Designing a nanobody against a clostridial mRNA interferase

How does a binder cover exposed leucines and prolines when charged side chains sit right beside them? Burying nonpolar surface is generally favorable, but taking water away from a charge is costly unless a partner replaces it. That is the problem posed by our site, on an mRNA interferase from Clostridia.

Here is the target: MKNNEKEPAIHRGDLFLADLGPGADGNRLLRPVLVIQNDIGNRFCDTVIVVPLTASFKAKRLLFSVLIPRGAETGLCGDHIALFSQIRTLPRSQFHPENRLGRSDANTMTQVDQAIQLSLGLSTLQKLQNRTRSRRKSS

And here is the starting nanobody: QVQLVESGGGLVQPGGSLRLSCAASRSINSNHKVGWYRQAPGKERESVASHVNEDRIYYADSVKGRFTISRDNAKNTVYLQMNSLKPEDTAVYYCTTYDFSTYEQSWGQGTQVTVSS

Modelled complex:
């Protein structure tokens, strides 16, 4: 027997279309979401932790919002904003390969990590600014 | 709402081929994901193939190498070429589109494909 375990279908940083319920116009819409759950959870849990994306530019005003760029790697046809005030869980069954769009790059995921910390109260803006100033002094 | 009409289904022998077509009532373009699902009696609907762009094409494991999805945006038409058909491919096949700009998903009424020995 080949030791050919399938790669997990879901990785942290992946972008999928998922059903988040009816939109503002009443249509039931698949919306882009960003996977933020770690890959152990992605492999073994019945749910996946995600952040919804929006094309609405009003969300750019939030300090913990993150731009997810359009492109071949993300599979997005336009830039989107990840909304870290709206972290949620979805059933694993929604993450079918046909709805996978792509993946965010490492630089974007660094910004995502910071936005998660701010949104969940694990860090403050002052602590993040102090780290930034420290880097400037050392360069 | 985009209306989608499938055609090209029918009865075919194992090993045969069919080409499904899906005509869209509105323009389809690079802002659209297109796809095919199928549902066999007593089974859940499953994704067969989807196409976003040339770098983003999905096929179910059960159809890889046998089925090819394509699209002709100028004709507002999506195709599914089905080769080397097997009895387990028997199902109603549905065309679907997703508009990334509006988040709208549309479904066709389905076309029956029957593969009988």

All the structures and outcomes come from computation, so experiments might tell a different story. Residues are numbered sequentially along each chain, not by an antibody scheme.

At the outset, the binder's CDR3 lays Tyr98, Phe100 and Tyr103 across a patch that includes target Leu17, Leu30 and Pro32. Binder Lys33, Tyr37, Ser47 and Tyr58 gather around target Glu98. Each candidate is made from the best design so far, which we call the baseline, and compared with it.

1. We begin in CDR3 with Y98N/Y103F/E104D, a predicted loss. In the baseline, binder Tyr98 rests on target Leu17 and Leu30, Tyr103 hydrogen-bonds to target His80, and Glu104 only grazes target Leu29. The candidate cannot be placed reliably on the target, and we cannot single out one mutation as the cause.

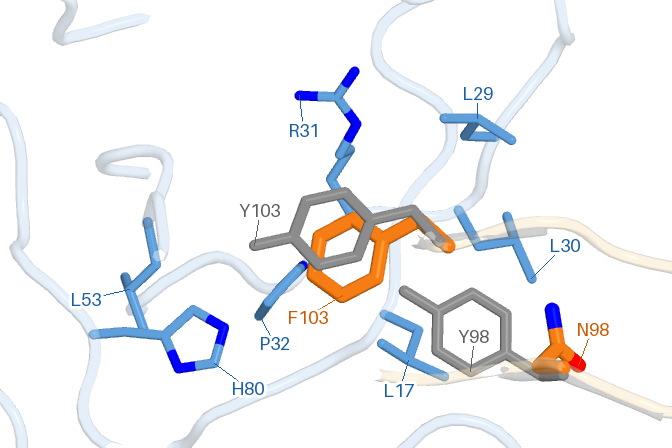
Y98N and Y103F are laid onto the baseline pose near target Leu17, Leu30 and His80, with old side chains gray, new ones orange and target residues blue. Only one of the repeated predictions is pictured each time, with dashes for its possible hydrogen bonds; the text goes by what most predictions agree on, which may be fewer bonds.

2. K33G, in CDR1, is predicted to be deleterious. The lysine forms a salt bridge with target Glu98 and hydrogen-bonds to that residue's backbone and to Asn99. Glycine has no side chain to do this, which may be why no dependable binding arrangement emerges.

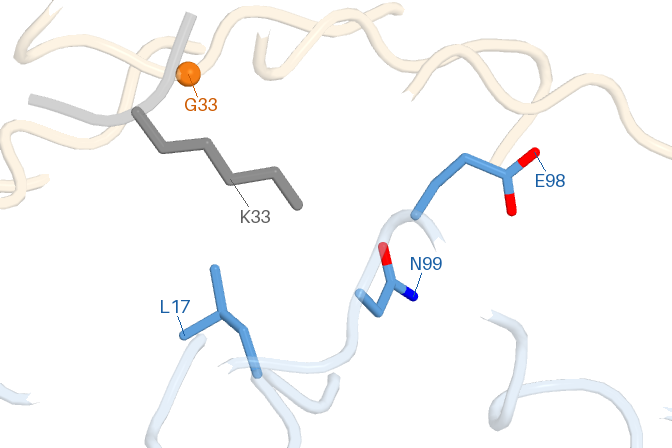
K33G is shown beside target Leu17, Glu98 and Asn99.

3. Combining CDR1 and CDR3 mutations in K33L/Y98P/T102I gives a poorer predicted binder. Leucine removes the charge facing target Glu98, proline replaces the ring lying on target Leu17 and Leu30, and isoleucine replaces a threonine that hardly reaches target Leu29. The new pose is uncertain, as is each mutation's share in the loss.

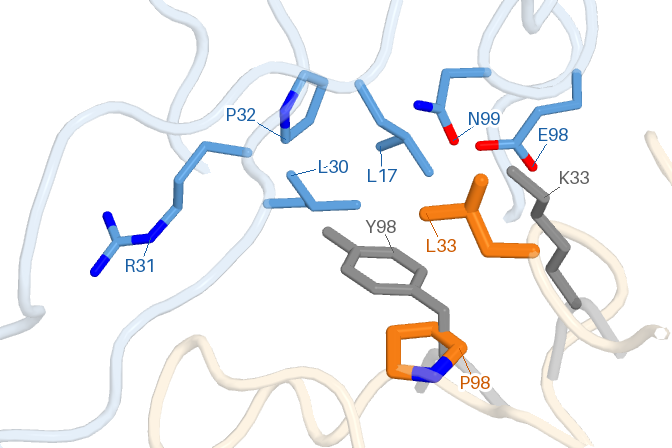
K33L and Y98P are overlaid on the baseline pose, with target Leu17, Leu30, Glu98 and Asn99.

4. Y98D on its own brings a predicted loss. The binder's tyrosine covers target Leu17 and Leu30 and hydrogen-bonds to the Leu30 backbone. We have no trustworthy placement for the aspartate, but a short, charged side chain is plausibly a costly neighbor for leucines.

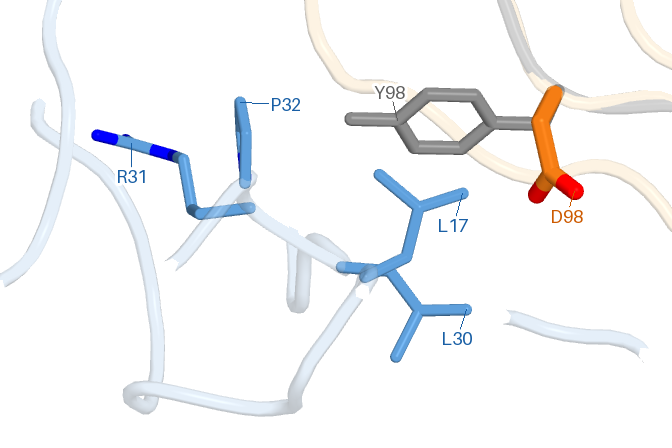
Y98D is laid onto the baseline pose beside target Leu17, Leu30 and Pro32.

5. At the same position, Y98H is predicted to be deleterious. Histidine keeps a ring and can form hydrogen bonds, yet the complex is left unresolved. Perhaps this smaller, more polar ring offers the target's leucines too little nonpolar surface.

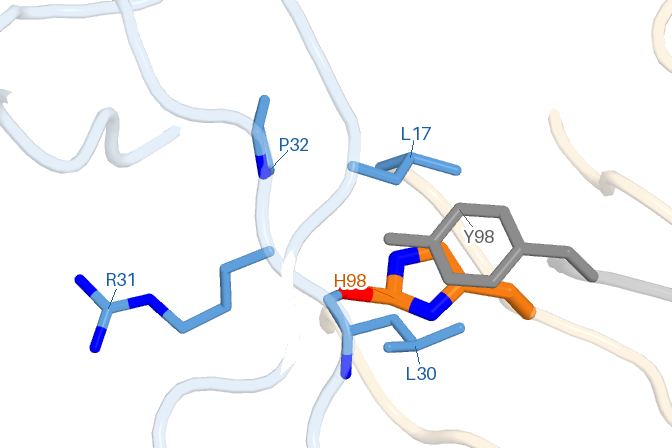
Y98H appears with target Leu17, Leu30, Arg31 and Pro32.

6. Now take Y103F alone, which makes a poorer predicted binder. The CDR3 tyrosine lies against target Leu29, Arg31 and Pro32, with hydrogen bonds to His80 and the Ala55 backbone. Phenylalanine lacks only the hydroxyl, so that group seems to matter, although the candidate's pose is too doubtful to inspect.

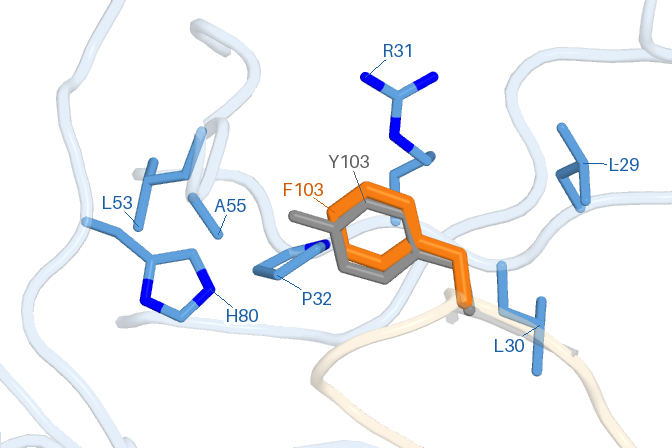
Y103F is shown among target Pro32, Ala55 and His80.

7. With Y103K, we get a predicted loss. Lysine can donate hydrogen bonds, but it brings a charge and a flexible chain where a flat ring meets target Arg31 and Pro32. There is no firm pose, so we can only infer that polarity alone is insufficient here.

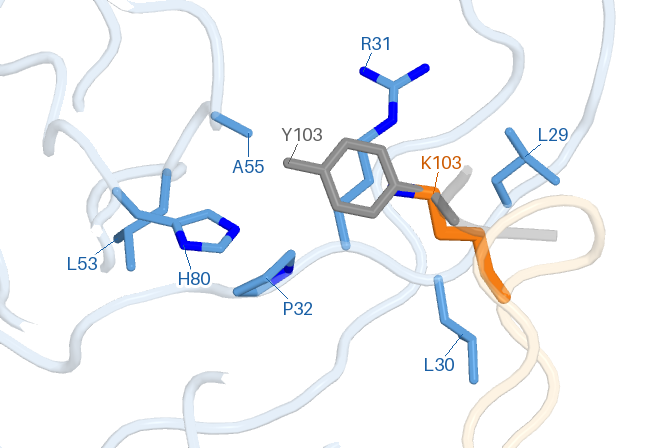
Y103K is shown near target Arg31, Pro32 and His80.

8. Moving to CDR2, Y58F is predicted to be neutral. Tyrosine touches target His96, Pro97 and Glu98, whereas phenylalanine keeps only Glu98, and binder Arg56 stops leaning on target Leu101. Those lost contacts appear dispensable in this setting. The starting design remains our baseline.

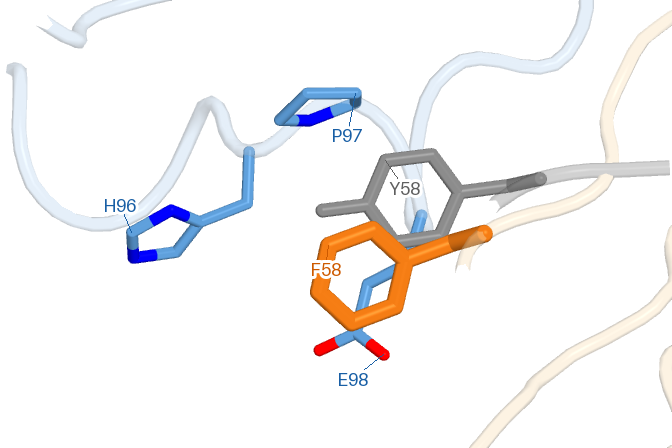
Y58F sits beside target His96, Pro97 and Glu98.

9. Y58V, at that same position, yields a predicted gain. Valine gives up the tyrosine's contacts and makes no lasting ones itself, so the benefit may be indirect. Binder Lys33 now meets target Leu101 and releases Asn99, binder Tyr37 moves its hydrogen bond to the backbone of target Glu98, and binder Val52 reaches target Gly75. The binder's Arg56 loses its packing on target Leu101. These trades offer no clear explanation, but Y58V enters the baseline.

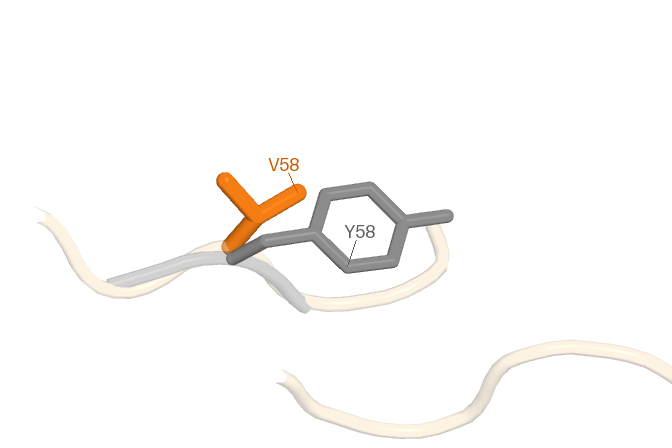
Y58V is shown with the old binder laid onto the new pose and no target residue close enough to draw.

10. For E54D, in CDR2, the prediction is essentially unchanged. The shorter acid loses a salt bridge to target Arg70 and finds no steady replacement, suggesting that this bridge contributes little. We keep Glu54.

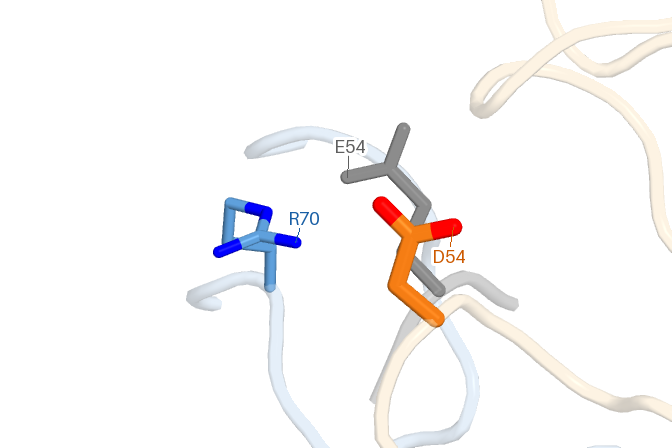
E54D is shown with target Arg70.

11. K33Q/R56L/F100G alters all three CDRs and produces a large predicted loss. In the baseline, Lys33 touches target Leu101, Arg56 hydrogen-bonds to its backbone, and Phe100 nestles among target Pro32, Leu76, Cys77 and Leu101. The candidate has no convincing placement. Removing the binder's arginine might ease repulsion from target Arg100, but any relief is apparently outweighed, and we cannot apportion the damage.

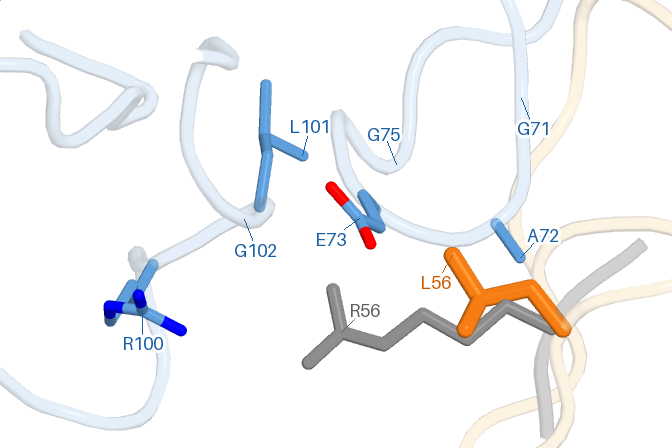
R56L is laid onto the baseline pose near target Ala72, Arg100 and Leu101.

12. Back in CDR3, E104R is predicted to be beneficial. Glutamate only brushes target Leu29, while arginine forms a salt bridge with target Asp25, a likely reward for matching the local charge. The pose also shifts. Binder Val58 and Phe100 pick up target Pro97 and Leu17, respectively, while the contacts that binder Lys33, Tyr37 and Val52 acquired in candidate 9 disappear. The baseline now carries Y58V/E104R.

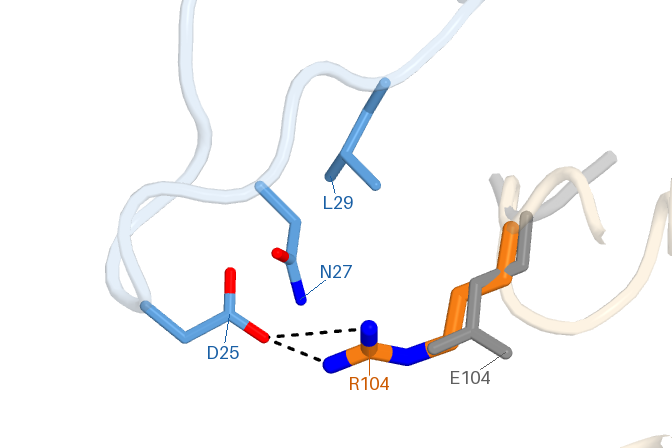
E104R appears beside target Asp25, Asn27 and Leu29.

13. V52I, in CDR2, gives a poorer predicted binder. The larger side chain exchanges contact with target Glu98 for Leu101, and binder Lys33 takes over from Phe100 against target Leu17. That rearrangement may be unfavorable, but the contacts do not settle the cause.

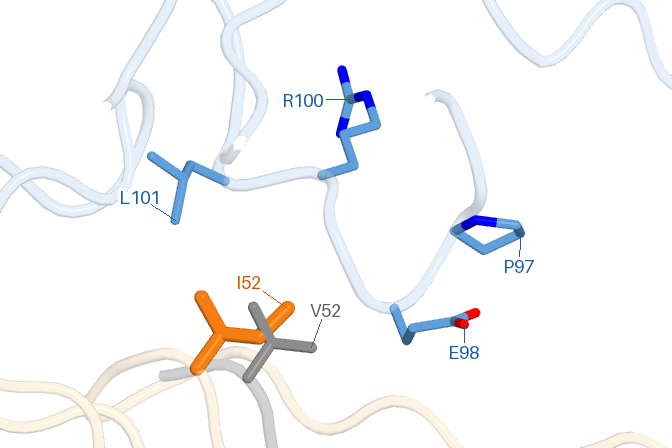
V52I is shown with target Pro97, Glu98, Arg100 and Leu101.

14. Returning to CDR1, K33V is predicted to be strongly deleterious. In this baseline the lysine only skims target Leu17, Glu98 and Asn99, so its contacts do not explain the size of the loss. Still, valine leaves the pose undefined, as glycine does, suggesting that reach and positive charge are useful near the target's glutamate.

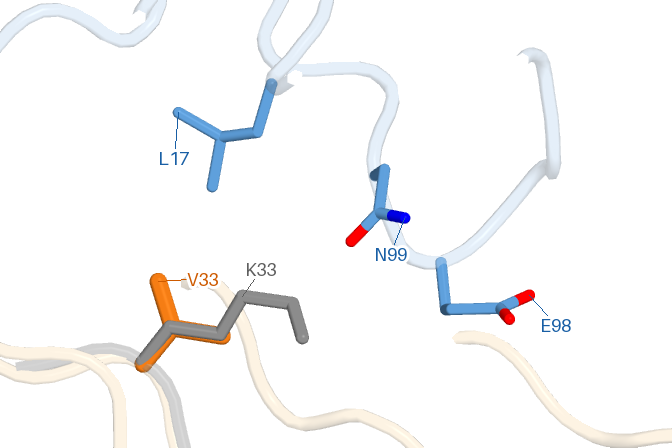
K33V is overlaid on the baseline pose beside target Leu17, Glu98 and Asn99.

15. V58Y restores the original CDR2 residue, and the result is a predicted gain. Like valine, tyrosine lies against target Pro97 and Glu98, while binder Lys33 recovers its hydrogen bond to target Asn99. Notice that this reverses the preference in candidate 9. The backgrounds differ only by E104R, so its shifted pose may change what suits position 58. Our baseline becomes the starting sequence plus E104R.

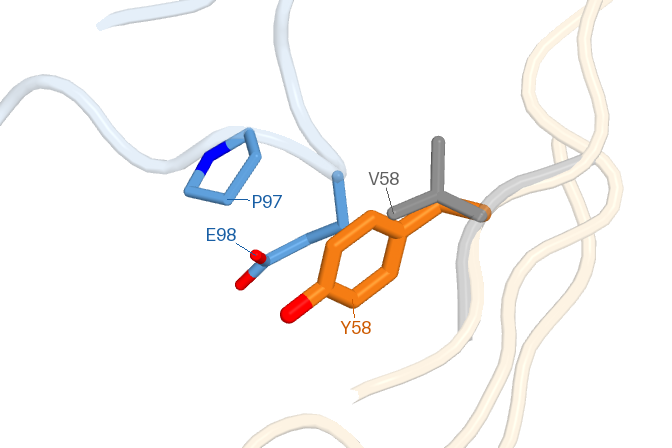
V58Y is shown against target Pro97 and Glu98.

16. On this baseline, Y103F makes a far poorer predicted binder. The ring still rests on target Arg31 and Pro32, but the hydrogen bond to His80 is gone. Although binder Lys33 gains packing and a salt bridge with target Glu98, these do not compensate. Together with candidate 6, this points to an important role for the hydroxyl.

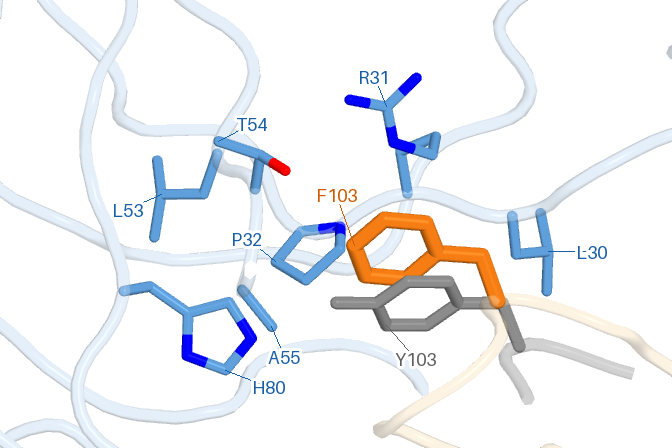
Y103F appears among target Arg31, Pro32 and His80.

17. V52I/D55R/Y98I, spanning CDR2 and CDR3, is predicted to be beneficial. Binder Ile52 fits against target Glu98 and Leu101, which valine scarcely reaches. Arg55 keeps the aspartate's contact with target Ala72 and adds a salt bridge to Glu73. Ile98 still covers target Leu17 and Leu30, though without tyrosine's backbone hydrogen bond. Elsewhere, target Glu98 gains a salt bridge from Lys33 and a hydrogen bond from Ser50, binder Arg56 settles against target Leu101, and binder Phe100 leaves target Leu17. Charge matching and packing may both help, but no mutation earns individual credit, and V52I alone is a predicted loss on an earlier baseline. All three are carried forward.

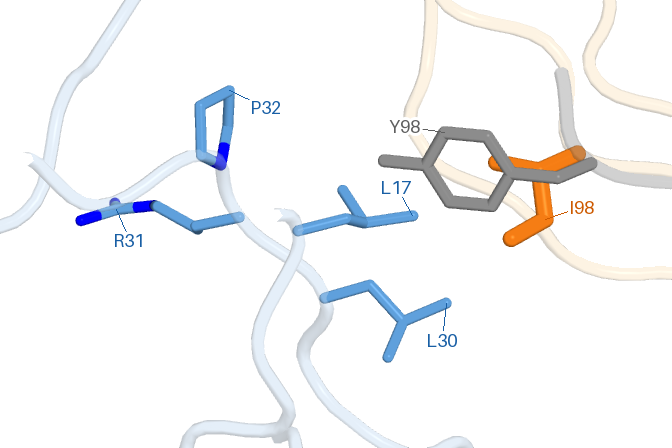
Y98I is shown beside target Leu17, Leu30, Arg31 and Pro32.

The best design overall is candidate 17, which carries V52I/D55R/Y98I/E104R. It is a far better predicted binder than the start, and its interface is modelled with confidence.

Its sequence is: QVQLVESGGGLVQPGGSLRLSCAASRSINSNHKVGWYRQAPGKERESVASHINERRIYYADSVKGRFTISRDNAKNTVYLQMNSLKPEDTAVYYCTTIDFSTYRQSWGQGTQVTVSS

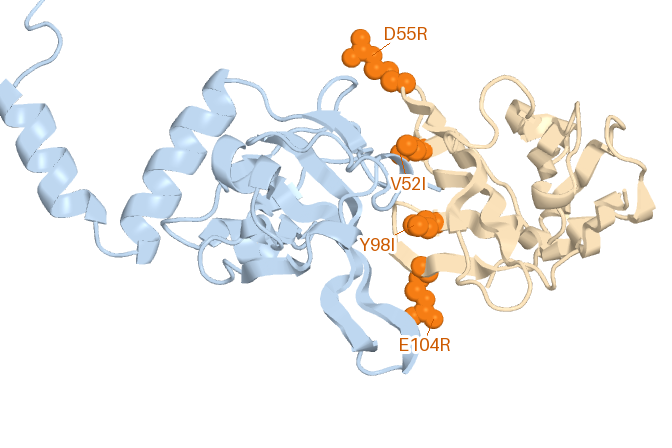
The whole final complex has the target in pale blue, the binder in pale orange and the side chains that differ from the start as orange spheres.

So what does this target want? In CDR3, the predictions favor tyrosine at binder position 103, with its ring against target Pro32 and a hydrogen bond to His80. At binder position 98, they favor substantial nonpolar surface over target Leu17 and Leu30, supplied by tyrosine or, in the final combination, isoleucine. Binder Phe100 covers target Cys77 and Leu101, although its contribution is never isolated.

Around that packing, the predictions favor long, positive side chains facing the target's acids: Lys33 for Glu98, Arg104 for Asp25 and, less certainly, Arg55 for Glu73. Binder Tyr37, Ser47 and Ser50 add hydrogen bonds to target Glu98. Binder positions 52 and 58 appear to depend on context, so their isoleucine and tyrosine deserve another look whenever the pose moves.

The predictions argue against removing the hydroxyl at binder position 103, putting small polar or charged residues at 98, or replacing Lys33 with a short, uncharged residue. The favored binder covers the target's leucines while giving the neighboring acids a partner.